The target was the DUF2624 domain-containing protein from Peribacillus.

Target sequence: MKFYEMMVNQKINNIKRDELLKIGRQYGVILSPEHAEKIASILNGKNINIFDPQQRQQVIQNIAAIAGKKTALQIESIFNKLT

Starting nanobody (VHH), numbered sequentially along the chain: QVQLQESGGGLVQAGGSLRLSCTTSGRNFIVARMSWFRQAPGEEREFVGAIKVSEDRTDYADSVKGRFTISRDNAKNTFYLQMNSLKTEDTAVYYCAALVLSLDGDDWLKEYWGQGTQVTVSS

Predicted structure:
């Protein structure tokens, strides 16, 4: 795994609610604090590799279940810029 | 903080070539994606192309595909836009924009923009 990929995965797997809210506002993704907390708990500590398409797709599906399809597509767009 | 500086713009005749540079500077950052945009007077900013640094994979707008090439030189922290077979409709201010992973602080993912460089293609 390349150093870049390790760093991105580390940031995703250690992401906290407040970081999610801030990044969301930067990219026009409006999250309630409740949704941001739930999304962060999906990501935090799960050893997710977003550079694996199957793992990335599963994460997006889980986000859609919590915060809705529109929010999930917006987050997927951000993931696609990183991958 | 990350700074982007475009250079290489100027006046060129149609059919000619020009190479733009985008030099990145700063501390403790990784460029995830470098994009080029352009804006002609009275027009909205238009996507030109991008490189995803992790895969060295490029993507281009249809209007420039086959004529423009994005590349990078990691030793110089510089990204290039090689523009060939230039047309008068390529006249615009060209901007580079970087999606940056910052290793410091809590703003770890941010997009930075250069100030732009003018490209004028004469007939």
């Amino acid at each position: 795994m390349k150093f870049y990929e390790m760093m991105v995965n580390q940031k995703i797997n250690n992401i906290k609610r407040d970081e999610l809210l801030k990044i969301g506002r930067q990219y026009g993704v409006i999250l309630s604090p409740e949704h941001a907390e739930k999304i962060a708990s999906i990501l935090n500590g799960k050893n997710i590799n977003i550079f694996d398409p199957q793992q990335r797709q599963q994460v997006i599906q889980n986000i859609a279940a919590i915060a809705g399809k529109k929010t999930a597509l917006q987050i997927e767009s951000i993931f696609n810029k990183l991958t | 903080q990350v700074q982007l500086q475009e250079s290489g713009g100027g006046l060129v005749q149609a059919g000619g070539s020009l190479r733009l540079s985008c030099t990145t500077s700063g501390r403790n950052f990784i460029v995830a994606r470098m994009s080029w945009f352009r804006q002609a007077p009275g027009e909205e900013r238009e996507f030109v192309g991008a490189i995803k640094v992790s895969e060295d994979r490029t993507d281009y707008a249809d209007s420039v595909k086959g004529r423009f090439t994005i590349s990078r030189d990691n030793a110089k922290n510089t990204f290039y836009l090689q523009m060939n077979s230039l047309k008068t409709e390529d006249t615009a201010v060209y901007y580079c924009a970087a999606l940056v992973l910052s290793l410091d602080g809590d703003d770890w993912l941010k997009e930075y923009w250069g100030q732009g460089t003018q490209v004028t293609v004469s007939s």

All structures and binding outcomes were predicted by computation, and none was measured.

## Design 1

With valine in place of Arg33 in the binder's CDR1, the modelled interaction got weaker. Arginine had rested against target Lys81, whereas the variant could not be placed reliably on the target. A short, branched side chain may have lacked the reach to meet that lysine.

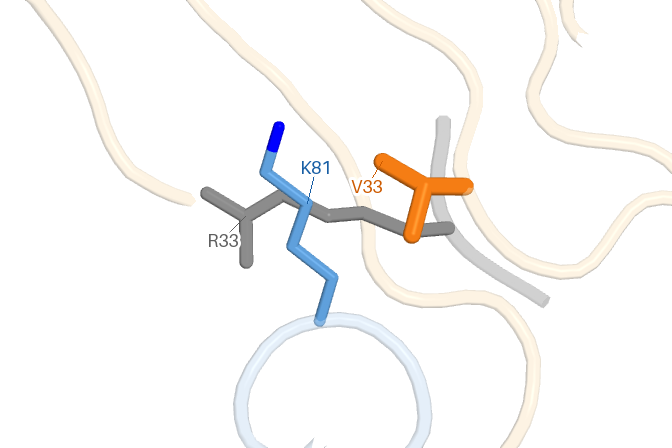
Valine (orange) in place of Arg33 (gray), with target Lys81 (blue). Dashes in these pictures mark polar contacts in a single prediction; the text counts only contacts that most of the models share.

## Design 2

Tyrosine in place of Ser54, in CDR2, left predicted binding about the same. The ring kept serine's contact with target Tyr4, but a backbone hydrogen bond to target Lys2 disappeared, and binder Ile30 parted from target Phe3 and Tyr4. The contacts did not explain why these losses were tolerated.

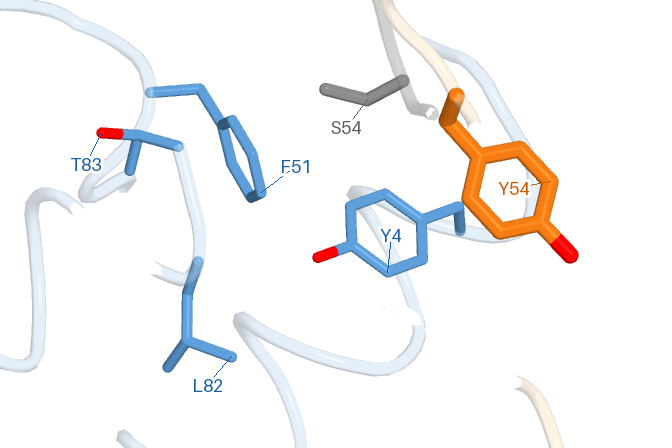
Tyrosine in place of Ser54, with target Tyr4, Phe51, Leu82 and Thr83.

## Design 3

This design combined leucine in place of Arg33 with proline in place of Asp106 in CDR3, and the modelled interaction was essentially unchanged. Leucine preserved the packing against target Lys81, suggesting that this contact needed no positive charge. Aspartate had only grazed target Glu19 and Lys22, and proline grazed Glu19 alone.

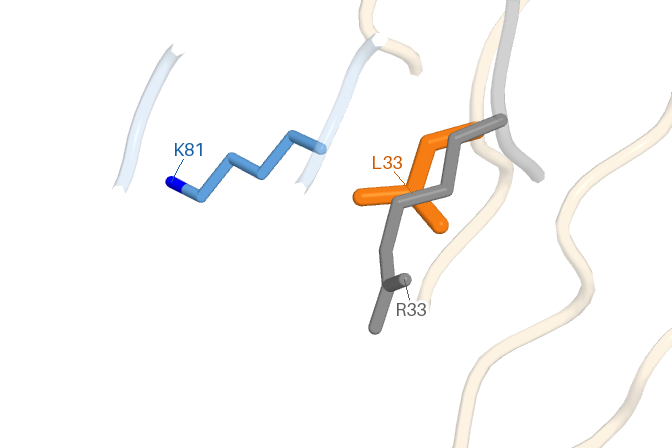
Leucine in place of Arg33, with target Lys81.

## Design 4

Glycine in place of Ser102, in CDR3, was expected to give a weaker binder. Serine had merely brushed target Lys11, yet without it the binding mode became uncertain. Glycine may have made the loop too flexible to hold its shape.

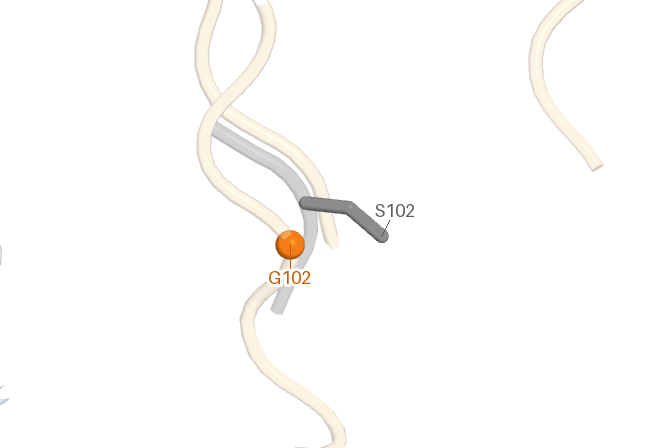
Glycine in place of Ser102, with no target residue near enough to be drawn.

## Design 5

Leucine in place of Ala32, in CDR1, weakened the modelled interaction. Alanine's methyl group had sat against Tyr4 on a target helix, and no dependable complex emerged with leucine. The space was probably too tight for the larger side chain.

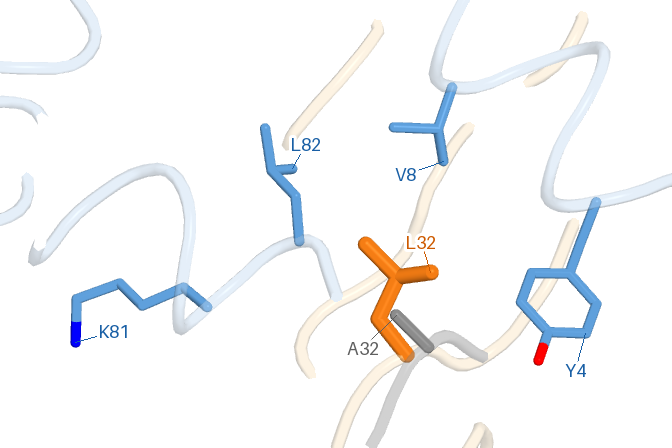
Leucine in place of Ala32, with target Tyr4, Val8, Lys81 and Leu82.

## Design 6

The design with valine in place of Ala32 was also expected to be a weaker binder. Its position on the target was unresolved, as with leucine. The two results suggested that even modest added bulk fitted poorly beside target Tyr4, and the starting sequence remained the baseline.

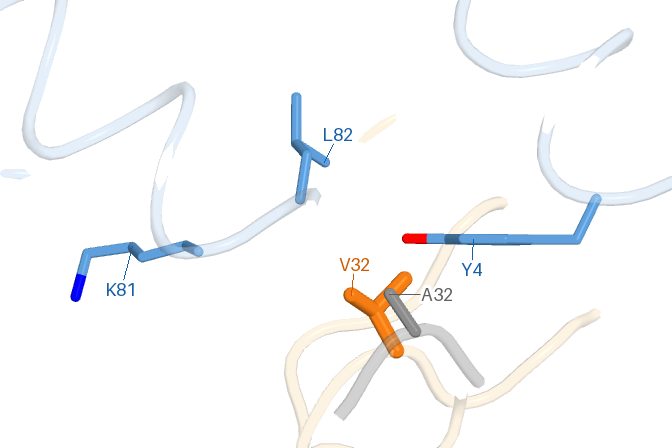
Valine in place of Ala32, with target Tyr4, Lys81 and Leu82.

## Design 7

With phenylalanine in place of Ser102, the modelled interaction got stronger, and this design became the baseline. Serine's glancing contact gave way to backbone hydrogen bonds from binder Phe102 and Leu103 to target Lys11, although binder Asp107 lost its salt bridge to target Lys22. Since the new bonds involved the backbone, phenylalanine may have favored a useful loop shape, a reading consistent with the opposite effect of flexible glycine.

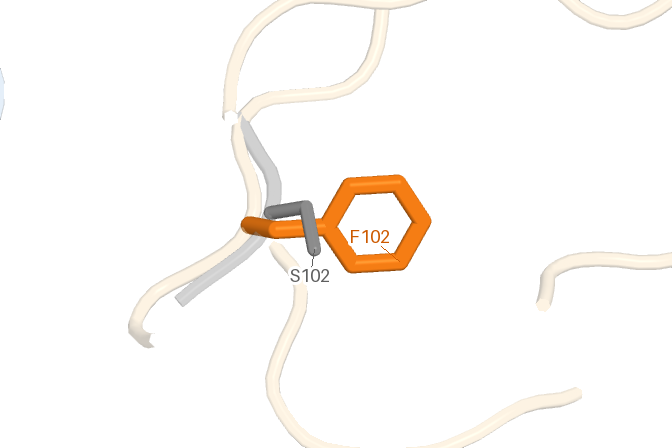
Phenylalanine in place of Ser102, with no target residue close enough to appear.

## Design 8

Tyrosine in place of Ser54, now on the Phe102 baseline, made no appreciable difference to predicted binding. It again kept the contact with target Tyr4 and gave up the bond to target Lys2. Binder Ile30 and Leu101 gained packing against target Met7 and Leu82, respectively, while binder Phe102 lost its bond to target Lys11. These shifts may have cancelled out.

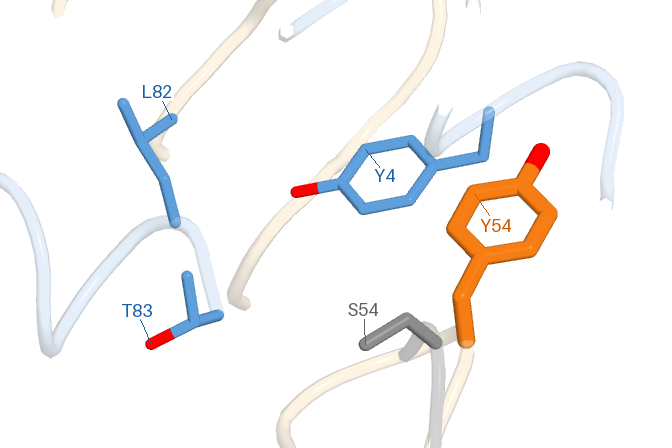
Tyrosine in place of Ser54, with target Tyr4, Leu82 and Thr83.

## Design 9

Tyrosine in place of Arg33 was expected to make a stronger binder and was carried forward. Like arginine, it lay against target Lys81. A broad, neutral ring plausibly suited the lysine's hydrocarbon stem, offering more surface than valine or leucine without arginine's like charge.

Elsewhere, binder Ile30 reached target Met7, and binder Leu101 reached target Tyr4 and Leu82. The backbone hydrogen bonds to target Lys2 and Lys11 were lost, so better packing appeared to outweigh them.

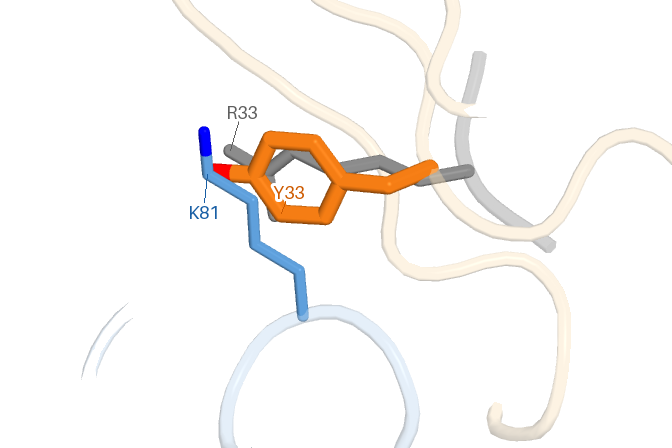
Tyrosine in place of Arg33, with target Lys81.

## Design 10

With tyrosine in place of Lys110, in CDR3, the modelled interaction got much weaker. Lysine had leaned on target Gln26, and the variant had no well-defined bound arrangement. A rigid ring may have fitted poorly where a flexible chain had followed the helix surface.

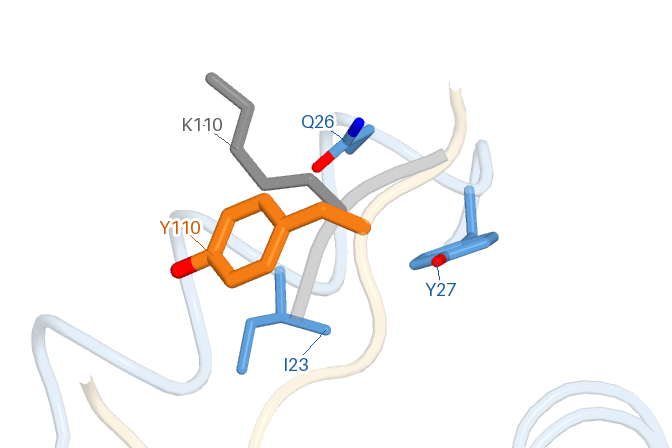
Tyrosine in place of Lys110, overlaid on the baseline pose, with target Ile23, Gln26 and Tyr27.

## Design 11

Glutamate in place of Lys52, in CDR2, was expected to yield a far weaker binder. Lysine had donated a hydrogen bond to the backbone of target Asn80 and touched target Thr83, while the glutamate variant gave no trustworthy complex. A carboxylate cannot donate that bond, and the reversed charge probably suited the nearby backbone oxygens poorly.

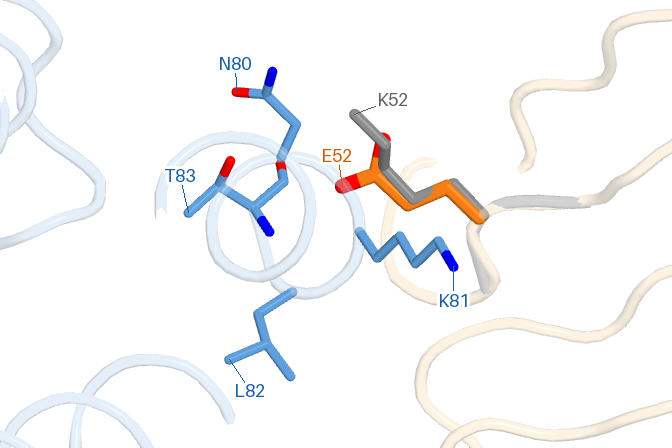
Glutamate in place of Lys52, overlaid on the baseline pose, with target Asn80, Lys81, Leu82 and Thr83.

## Design 12

Two CDR3 edits, lysine in place of Asp106 and tryptophan in place of Leu109, made the modelled interaction much weaker. Aspartate had only skirted target Glu19, whereas leucine had nestled against the hydrophobic target residues Ile23 and Leu82. The new contacts could not be established. Crowding by tryptophan was a plausible cause, but neither edit was tested alone.

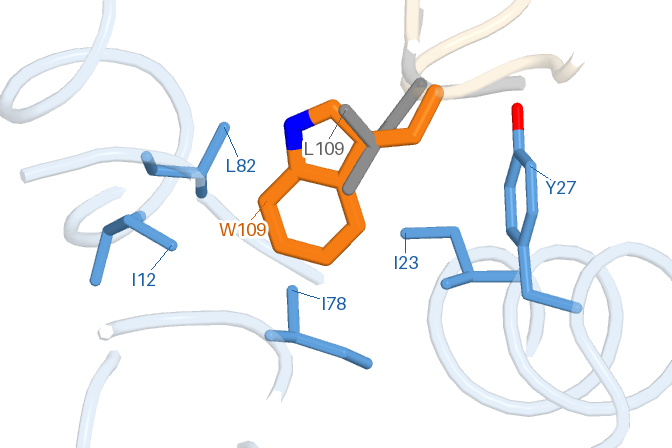
Tryptophan in place of Leu109, with target Ile12, Ile23, Tyr27, Ile78 and Leu82.

## Design 13

The design with serine in place of Val53 and tyrosine in place of Ser54 was expected to be a stronger binder, and both CDR2 edits entered the baseline. Valine had made no consistent contact, but serine met target Tyr4. Tyrosine kept position 54's contact with Tyr4, extended to target Glu5, Phe51 and Thr83, and hydrogen-bonded to Glu5. Binder Trp108 also gained contact with target Ile15.

The smaller, polar neighbor may have let the ring settle. However, the tyrosine edit alone had been neutral on earlier baselines and the serine edit was never isolated, so the gain could be assigned only to the pair.

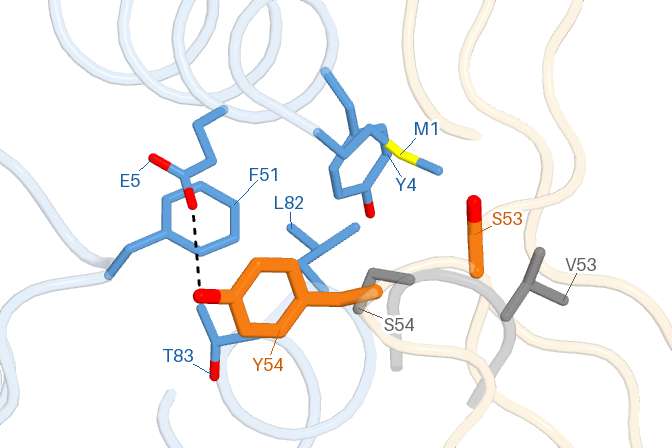
Serine in place of Val53 and tyrosine in place of Ser54, with target residues including Tyr4, Glu5, Phe51 and Thr83.

## Design 14

Tyrosine in place of Leu99 together with histidine in place of Trp108, both in CDR3, greatly weakened the modelled interaction. Leucine had contacted target Tyr27 and Lys81, and tryptophan had covered target Lys11, Ile12 and Ile15. No reliable binding geometry remained. Added bulk at position 99, reduced hydrophobic surface at position 108, or both could have been responsible.

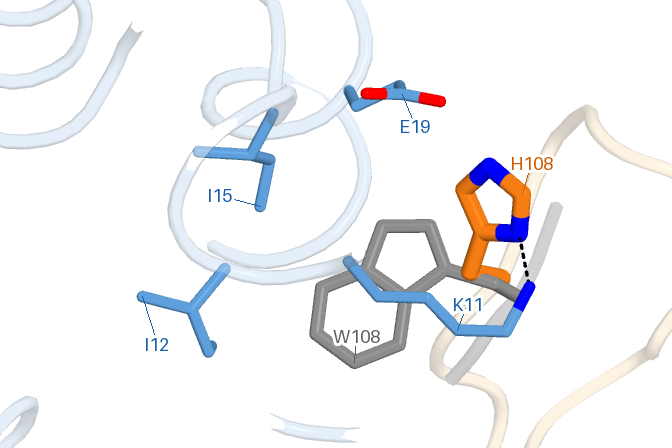
Histidine in place of Trp108, with target Lys11, Ile12, Ile15 and Glu19.

## Design 15

With asparagine in place of Ser53, the modelled interaction got stronger, and the edit was retained. Asparagine stayed against target Tyr4, and binder Lys52 regained contact with target Thr83. Meanwhile, binder Ile30 left target Met7, and binder Tyr54 lost its packing against target Tyr4 and its hydrogen bond to target Glu5. The longer polar side chain may have seated CDR2 better, but the contacts did not clearly explain the gain.

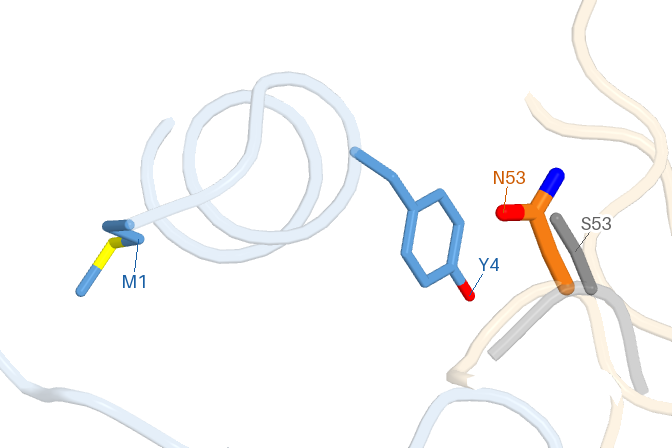
Asparagine in place of Ser53, with target Met1 and Tyr4.

## Design 16

Valine in place of Tyr54 was expected to bind about as well as the baseline and was not adopted. Tyrosine had touched target Glu5, Phe51 and Thr83, whereas valine touched target Tyr4 and Thr83, and binder Lys52 lost its Thr83 contact. An aromatic ring therefore seemed dispensable at position 54 beside binder Asn53.

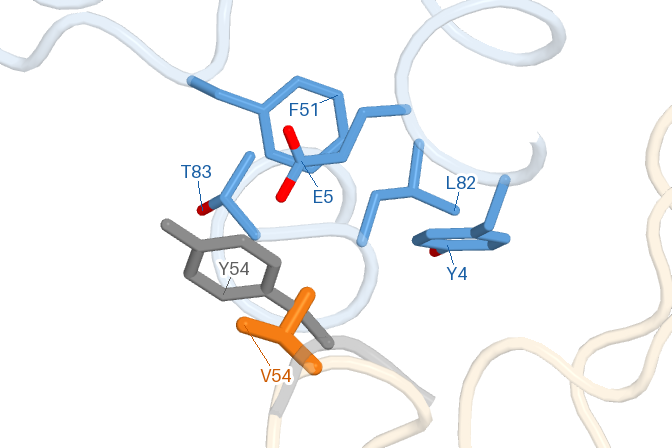
Valine in place of Tyr54, with target Tyr4, Glu5, Phe51, Leu82 and Thr83.

## Overall result

Design 15 ranked best and was expected to be a far stronger binder than the start. It carried tyrosine in place of Arg33, asparagine in place of Val53, tyrosine in place of Ser54 and phenylalanine in place of Ser102.

Final sequence: QVQLQESGGGLVQAGGSLRLSCTTSGRNFIVAYMSWFRQAPGEEREFVGAIKNYEDRTDYADSVKGRFTISRDNAKNTFYLQMNSLKTEDTAVYYCAALVLFLDGDDWLKEYWGQGTQVTVSS

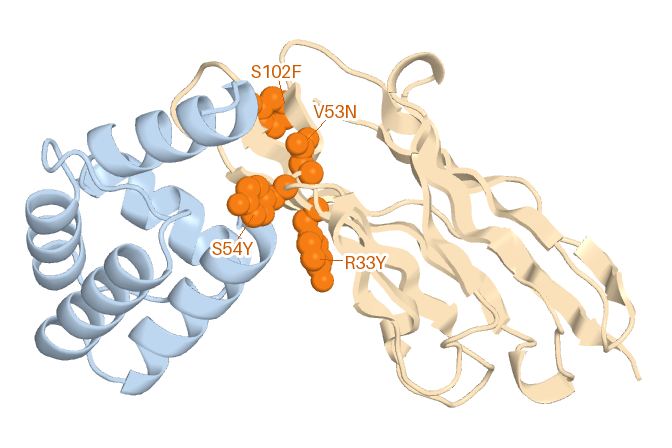
The whole final complex, with the target pale blue, the binder pale orange and the side chains that differ from the start as orange spheres.

The predictions favored a largely hydrophobic CDR3 laid across the target's helices. Binder Leu99 met target Tyr27 and Lys81, binder Leu101 met target Val8, and binder Trp108 and Leu109 shared target Ile23. Phenylalanine was preferred at position 102, where the loop's backbone bonded to target Lys11.

In CDR1, they favored a small alanine at position 32, joining binder Ile30 against target Tyr4, and a neutral aromatic ring at position 33 against target Lys81. In CDR2, they favored lysine at position 52 as a donor to the backbone of target Asn80, and polar asparagine at position 53. Position 54 tolerated both small and large side chains.

The models disfavored added bulk at position 32, valine at 33, a negative charge at 52, glycine at 102 and tyrosine at 110. They also argued against disturbing binder Leu99, Trp108 and Leu109, although that evidence came only from paired edits.